Mutational analysis of a minibinder against RsfS

The target is ribosomal silencing factor RsfS from the Cyanobacteriota/Melainabacteria group.

Target sequence: MRTKVSTEKIVEAVIAAAEAKQAVDLVMVDVRKNSAVTDYIVICSGESTPQIRAIEKAVDDELRKKNIKQFRWEGVTGSGWVILDLGSIVVHVMDESERKYYNLEGLWGKDAIIYHY

Starting minibinder sequence: DKSPIAALLIFLARRVYSRMSKKMSDETKKKLTSIVEEAKANKKNAEIIDRLMKELLEIIKKAQQ

Structure prediction before any mutation:
């Protein structure tokens, strides 16, 4: 009988995967108090297209280990911005220039709790 | 070429619409629809796509205040 994996354990797995690939400026934003769109946002950067691809792969592997098999990355790795929408968790992997330009961390308001890794 | 970013913009705009439509004004719904339509029509125009993404992100920011 399969047990349900909690949202928080999925977040932990995503963070661990990104850390294992030395993702830059890895943050998790807890937006449960003021967002209807999602509960958690993970944002990190890669310094190259191969590193962004490695982060995607590492996340994919961790999700599959937890029997999460229905997910799809949106975007094209070479464009410098890809998104994984898991419903209650949204993951952004960006090159540093796109991340700075759009200022995603600045969007979540003062009530959001930001964790830096 | 901003075509991949235009695809993300369209994806994000549709996600916001789907998740927030009960809580947003008709004006905001029309703006989201307009963003999607304009992005499709201008997917290779970097200035337009950058503007539209910033407009979308502003809608998201206001929804979380």
């Amino acid at each position: 009988m399969r047990t349900k994996v909690s949202t928080e354990k999925i977040v932990e797995a995503v963070i661990a995967a990104a850390e294992a690939k030395q993702a830059v400026d890895l943050v998790m934003v807890d937006v449960r108090k003021n967002s209807a769109v999602t509960d958690y946002i993970v944002i990190c950067s890669g310094e190259s297209t191969p590193q962004i691809r490695a982060i995607e792969k590492a996340v994919d592997d961790e999700l599959r280990k937890k029997n999460i098999k229905q997910f799809r990355w949106e975007g094209v790795t070479g464009s410098g911005w890809v998104i994984l929408d898991l419903g209650s968790i949204v993951v952004h992997v960006m090159d540093e220039s796109e991340r700075k330009y759009y200022n995603l961390e600045g969007l979540w308001g003062k009530d959001a709790i930001i964790y830096h890794y | 070429d901003k075509s991949p970013i235009a695809a993300l913009l369209i994806f994000l705009a549709r996600r916001v619409y789907s998740r927030m439509s009960k809580k947003m004004s008709d004006e905001t719904k029309k703006k989201l629809t307009s963003i999607v339509e304009e992005a499709k029509a201008n997917k290779k125009n970097a200035e337009i796509i950058d503007r539209l993404m910033k407009e979308l992100l502003e809608i998201i920011k206001k929804a979380q205040q």

All structures and binding effects described here are computed predictions, and none has been measured.

1. The first design introduces L8H/S21V/K62D into the starting binder, which serves as the parent. Binder L8, in helix 1, lies against target E74, G75, W81 and I83, while S21 (helix 1) and K62 (helix 3) make no consistent contact. Of the two, parent and variant, the better predicted binder is the parent, which is kept. The variant cannot be placed reliably on RsfS. L8H is the likeliest cause, since it alone alters an interface residue, but it is not isolated here.

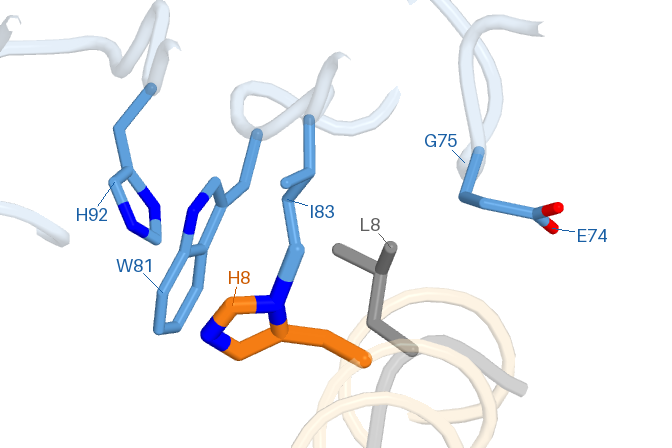
L8H, with the old side chain in gray, the new one in orange, and target E74, G75, W81, I83 and H92 in blue. Dashes in these pictures mark polar contacts in a single prediction; the text goes by what most predictions agree on, which may be fewer bonds.

2. R15I/M53G changes both contacting helices. Binder R15, in helix 1, forms a salt bridge with target D85 and hydrogen bonds to the backbone of V37 and G87. Binder M53, in helix 3, rests on target W81 and Y102. Predicted binding strength shrinks sharply, and the parent stays. No dependable binding mode emerges. Isoleucine cannot replace the polar bonds, and glycine removes packing and tends to destabilize helices, so either mutation could be responsible.

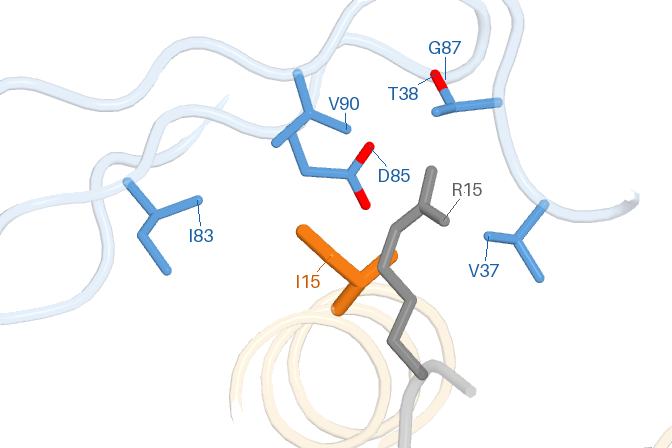
R15I with target V37, T38, I83, D85, G87 and V90.

3. R15K exchanges the arginine that engages target D85, V37 and G87 for another long, basic residue. The mutation is predicted to be binding-neutral and is not adopted. K15 keeps the salt bridge to target D85 but loses the backbone hydrogen bonds, suggesting that the charge pair is the more important interaction.

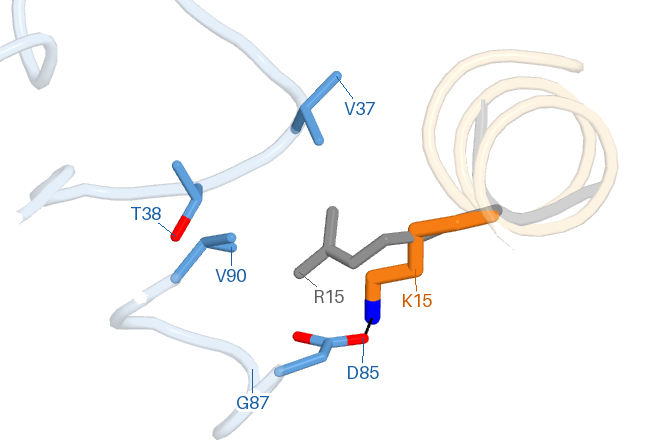
R15K with target V37, T38, D85, G87 and V90.

4. M53V puts a shorter, branched side chain where the binder's methionine meets target W81 and Y102. It is expected to leave binding about as is, and the parent is unchanged. V53 reaches the same aromatic residues, so a small hydrophobic side chain appears sufficient here.

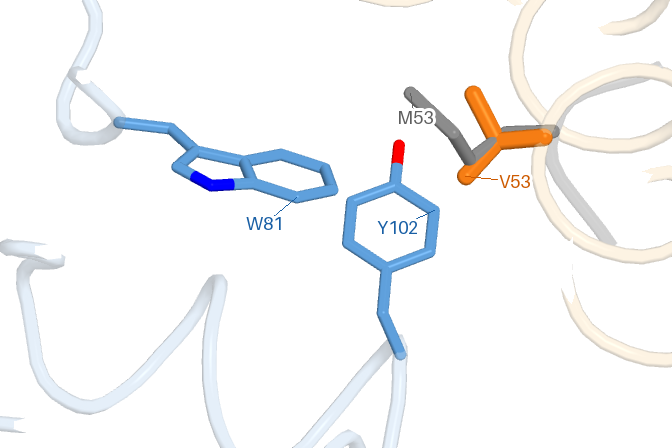
M53V with target W81 and Y102.

5. L8Y replaces the leucine that sits against target E74, G75, W81 and I83. According to the prediction, the variant binds worse than the parent, and it is set aside. Y8 retains only target E74 and I83. Further along helix 1, binder F11, L12 and R15 lose their packing against target E74, I83 and D85, respectively. The ring is probably too large for the site and disturbs the seating of the helix.

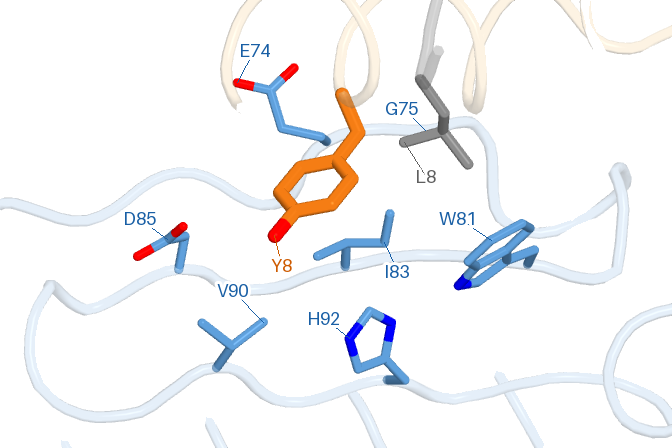
L8Y with target E74, G75, W81, I83, D85, V90 and H92.

6. I60N alters a helix 3 residue that only grazes target W108. Between parent and variant, the better predicted binder is the parent by a wide margin, so I60 stays. The variant yields no reliable complex. So light a contact does not explain so large a loss. Isoleucine may help hold the binder's helices together, a role for which polar asparagine is poorly suited.

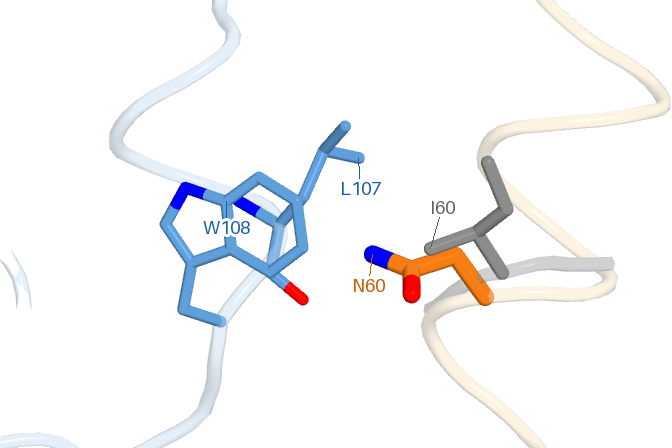
I60N, superposed on the parent's pose, with target L107 and W108.

7. I60L/K61R makes conservative changes in helix 3, where I60 brushes target W108 and K61 lies against target L107. Predicted binding strength persists, and the parent is retained. L60 and R61 make only marginal contact with target V37 and L107, respectively, while binder L57 gains target L104. The result is consistent with position 60 needing a hydrophobic residue, though not necessarily isoleucine.

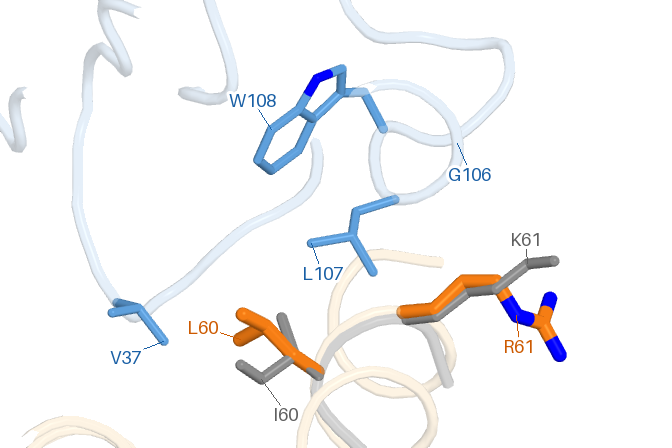
I60L/K61R with target V37, G106, L107 and W108.

8. D50F replaces a helix 3 aspartate that contacts target Y101 and hydrogen bonds to Y102. It is a large predicted loss for binding and is discarded. The variant has no well-defined position on the target. Although an aromatic ring might seem a good partner for tyrosines, phenylalanine cannot accept the hydrogen bond and may crowd the site.

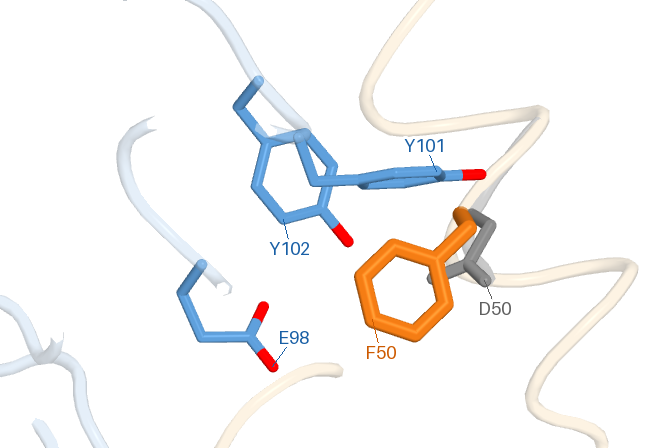
D50F, superposed on the parent's pose, with target E98, Y101 and Y102.

9. L8I swaps the leucine contacting target E74, G75, W81 and I83 for its isomer. The mutation is expected to improve binding, and this design becomes the parent. I8 keeps target G75, W81 and I83 but not E74. Binder F11 gains target I83 and binder L57 gains target L104, while binder Q64 loses a backbone hydrogen bond to target N34. Branching closer to the backbone may let the helices settle more closely without adding volume.

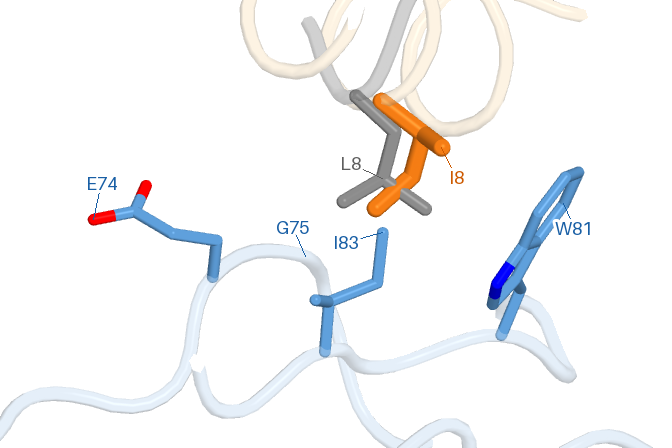
L8I with target E74, G75, W81 and I83.

10. P4D/Q64S changes both ends of the binder, where P4 touches target V76 and S79 and Q64 touches target W108. According to the prediction, the variant binds better than the parent, and both mutations are carried forward. D4 keeps the proline's partners, S64 contacts target N34 as well as W108, and binder R19 gains target G87. Serine may fit more easily beside the target's N34 loop, but the contributions of the mutations cannot be separated.

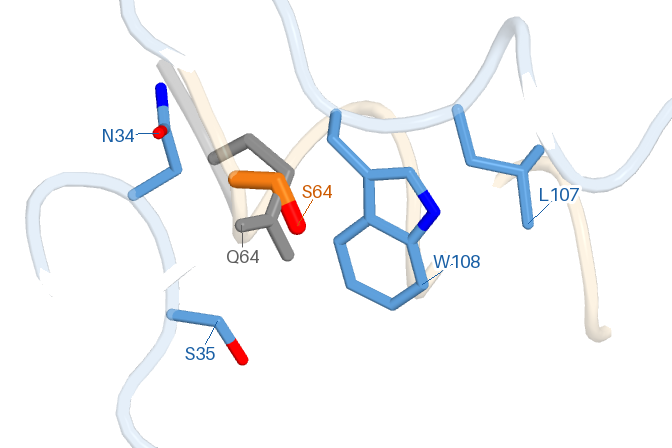
Q64S with target N34, S35, L107 and W108.

11. The next design is R15Y/R19V/M53I. In the parent, R15 pairs with target D85 and bonds to the backbone of V37 and G87, R19 lies against those same loop residues, and M53 meets target W81 and Y102. Of the two designs, the parent is by far the better predicted binder and is kept. No trustworthy complex is obtained. Because valine is tolerated at position 53, removing both arginines near acidic target D85 is the more plausible cause.

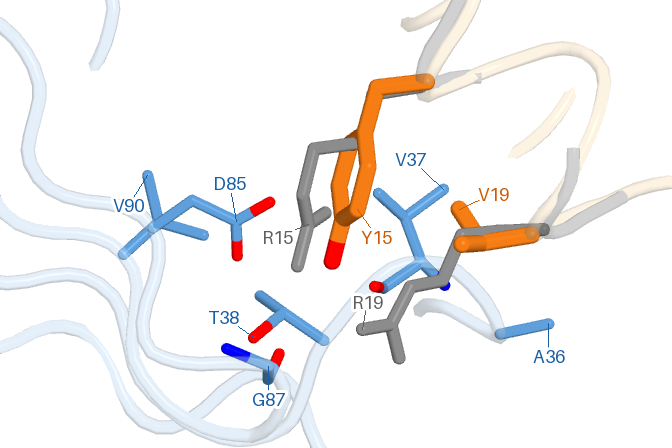
R15Y/R19V, superposed on the parent's pose, with target A36, V37, T38, D85, G87 and V90.

12. I8M/R15Y replaces I8, which in the current parent touches target E74, G75, W81 and I83, and the arginine that engages target D85, V37 and G87. Computed binding strength shrinks, and neither mutation is kept. M8 contacts target W81, V82 and I83, and Y15 lies on target V37 and D85 without the former polar bonds. Binder R19 takes over the D85 salt bridge and the V37 backbone bond, which may cushion the loss. However, binder F11 loses contact with target D85, and binder D50 loses its hydrogen bond to target Y102.

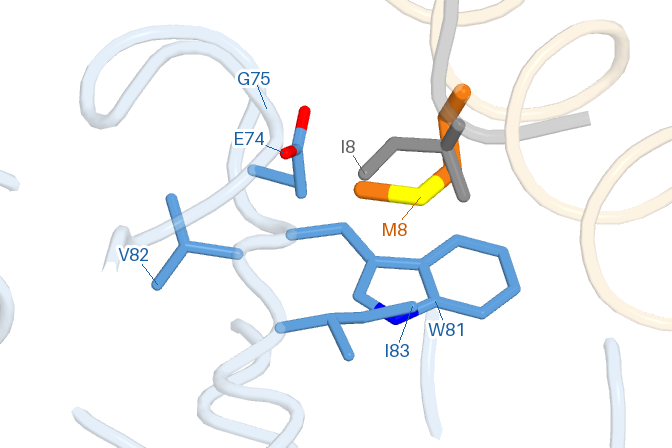
I8M with target E74, G75, W81, V82 and I83.

13. D4L/L12K/L57M alters residues that contact target V76 and S79 (from D4), W81 and I83 (from L12), and Y102, L104 and L107 (from L57). The combination is a large predicted loss for binding, and the parent stands. The variant's placement is too uncertain to assign contacts. L12K is the main suspect because it puts a charge against a hydrophobic surface, although the other mutations may contribute.

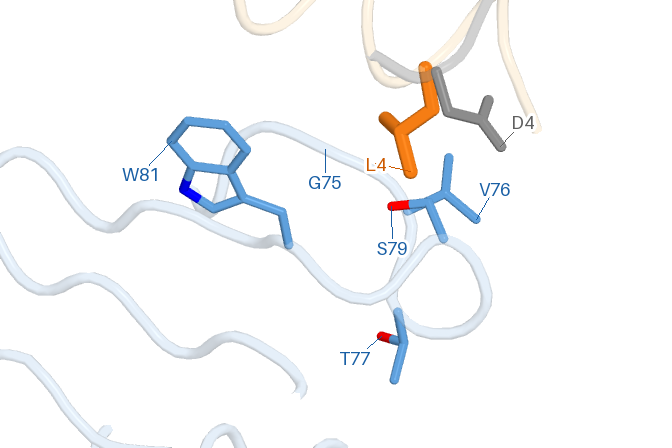
D4L, superposed on the parent's pose, with target G75, V76, T77, S79 and W81.

14. A7P introduces proline early in helix 1, at a position with no persistent target contact. It is expected to improve binding and enters the parent. P7 makes no steady contact in this model either. Instead, binder K2 gains target Y101 and Y102, binder I5 gains target Y102, and binder D4 loses target V76. The benefit thus seems indirect, with proline perhaps redirecting the binder's N terminus toward the target tyrosines.

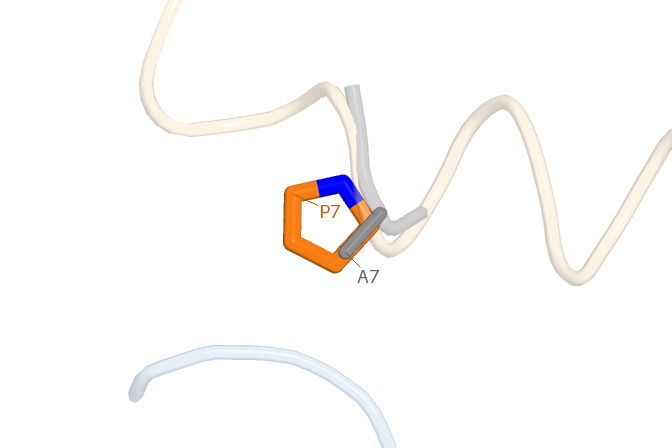
A7P, with no target residue near enough to be drawn.

15. R19H/M53F places rings where R19 meets target V37 and G87 and where M53 meets target W81 and Y102. According to the prediction, the variant binds worse than the parent, and it is dropped. H19 reaches only target V37, whereas F53 keeps the methionine's partners. Reduced reach and charge at position 19, or rigid bulk at position 53, could account for the decline.

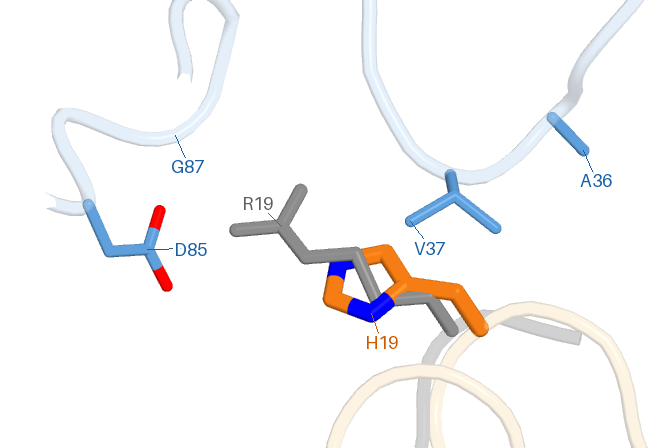
R19H with target A36, V37, D85 and G87.

16. D50L/M53W/A63N lies entirely in helix 3. In the parent, D50 hydrogen bonds to target Y101 and Y102, M53 contacts target W81 and Y102, and A63 skims target N34. The better predicted binder of the two is the parent, by a large margin, and it remains in place. L50 touches both tyrosines without hydrogen bonding, W53 additionally reaches target L104, and N63 lightly contacts target N34 and A36. Contacts also shift at binder K2, R15 and R19. The added hydrophobic contact apparently cannot replace the aspartate's bonds, in keeping with D50F, though tryptophan's bulk may also matter.

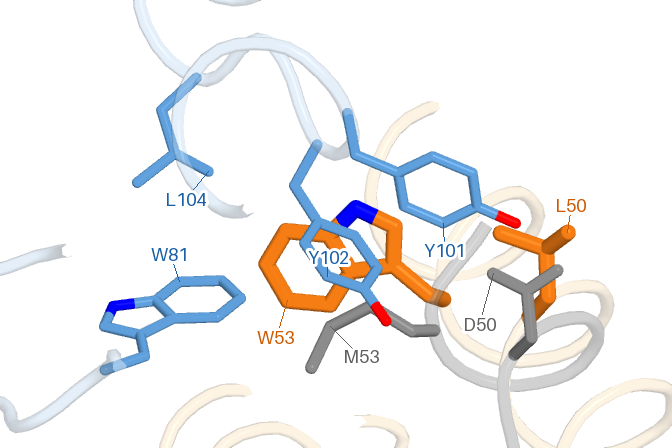
D50L/M53W with target W81, Y101, Y102 and L104.

17. I5H/I8N/R15K changes the contact face of helix 1. I5 rests on target W81 and Y102, I8 rests on target G75, W81 and I83, and R15 bonds to target D85, V37 and G87. Predicted binding strength grows, and the variant becomes the parent. H5 keeps the isoleucine's partners, adds target S79 and hydrogen bonds to target E98. N8 hydrogen bonds to the backbone of target G75 and W81 while still touching I83. K15 retains the D85 salt bridge and G87 backbone bond and contacts target V37 and V90, and binder I60 now meets target V37 and L107. Since R15K alone was neutral in an earlier parent, the new hydrogen bonds at positions 5 and 8 are a plausible source of the gain, but neither mutation is tested alone.

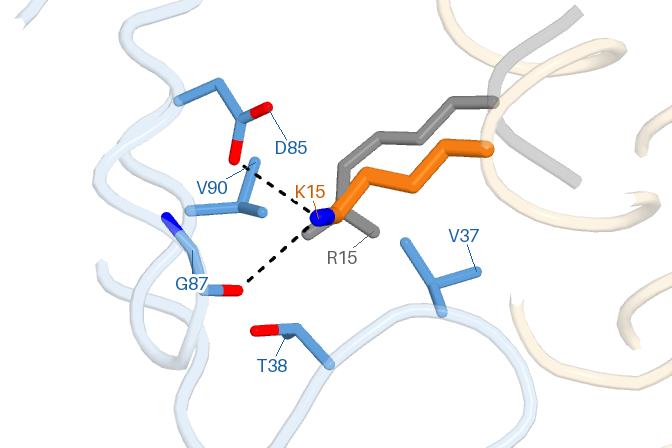
R15K with target V37, T38, D85, G87 and V90.

18. K23E/E38Q/K62D changes charged binder residues in helices 1, 2 and 3, none of which has a lasting target contact in the parent. The set is predicted to be binding-neutral and is not adopted. The new residues also stay clear of the target, which probably explains why their charges matter little.

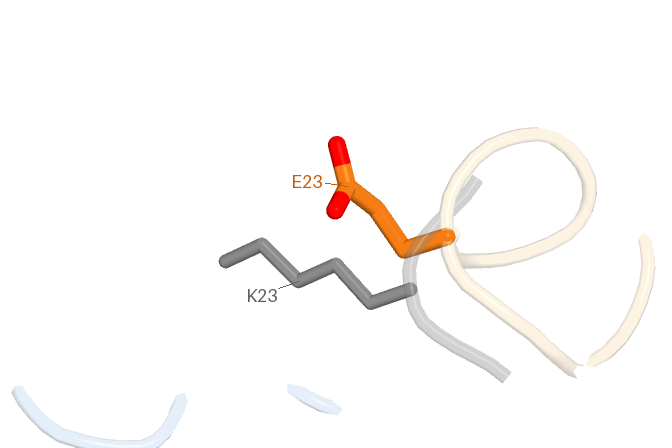
K23E, with no target residue near enough to be drawn.

The best design overall is design 17, which carries P4D/I5H/A7P/L8N/R15K/Q64S relative to the start. It is predicted to bind far better than the starting binder, and its interface is modelled with confidence.

Final sequence: DKSDHAPNLIFLARKVYSRMSKKMSDETKKKLTSIVEEAKANKKNAEIIDRLMKELLEIIKKASQ

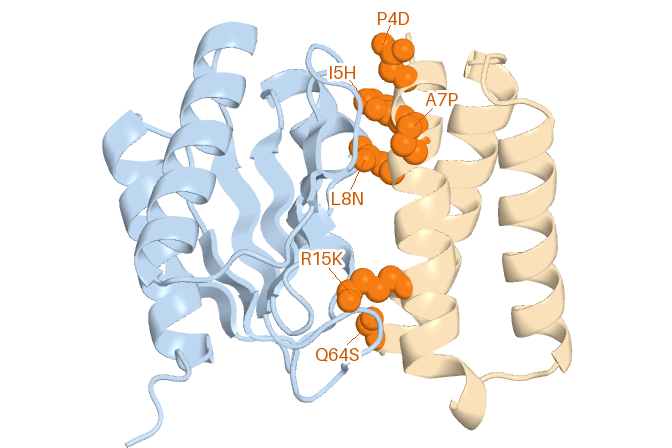
The final complex, with the target in pale blue, the binder in pale orange, and side chains that differ from the start as orange spheres.

The predictions favor a binder that covers target W81, I83, Y102, L104 and L107 with hydrophobic side chains and surrounds them with well-placed polar bonds. On binder helix 1, F11 and L12 supply the hydrophobic contact. Position 8 favors a compact residue, either isoleucine or, in combination with H5 and K15, an asparagine that bonds to the target backbone. Histidine at position 5 can both lie against target W81 and bond to E98. Position 15 favors lysine or arginine opposite target D85. Binder R19 is best retained, as in the final model it bonds to the backbone of target S35 and T38 and forms a salt bridge with D39. Proline is favored at position 7, where it touches target V76 in the final model, and D4 and S64 are favored as a pair.

On binder helix 3, the predictions favor aspartate at position 50 for hydrogen bonding to target Y101 and Y102, methionine or valine at 53, the existing leucine at 57, and isoleucine or leucine at 60. They disfavor tyrosine at 8, phenylalanine at 50 and asparagine at 60. Less certainly, because these mutations occur only in combinations, they also argue against losing the positive charge at 15 or 19, introducing a charge at 12, and placing glycine or a large aromatic residue at 53.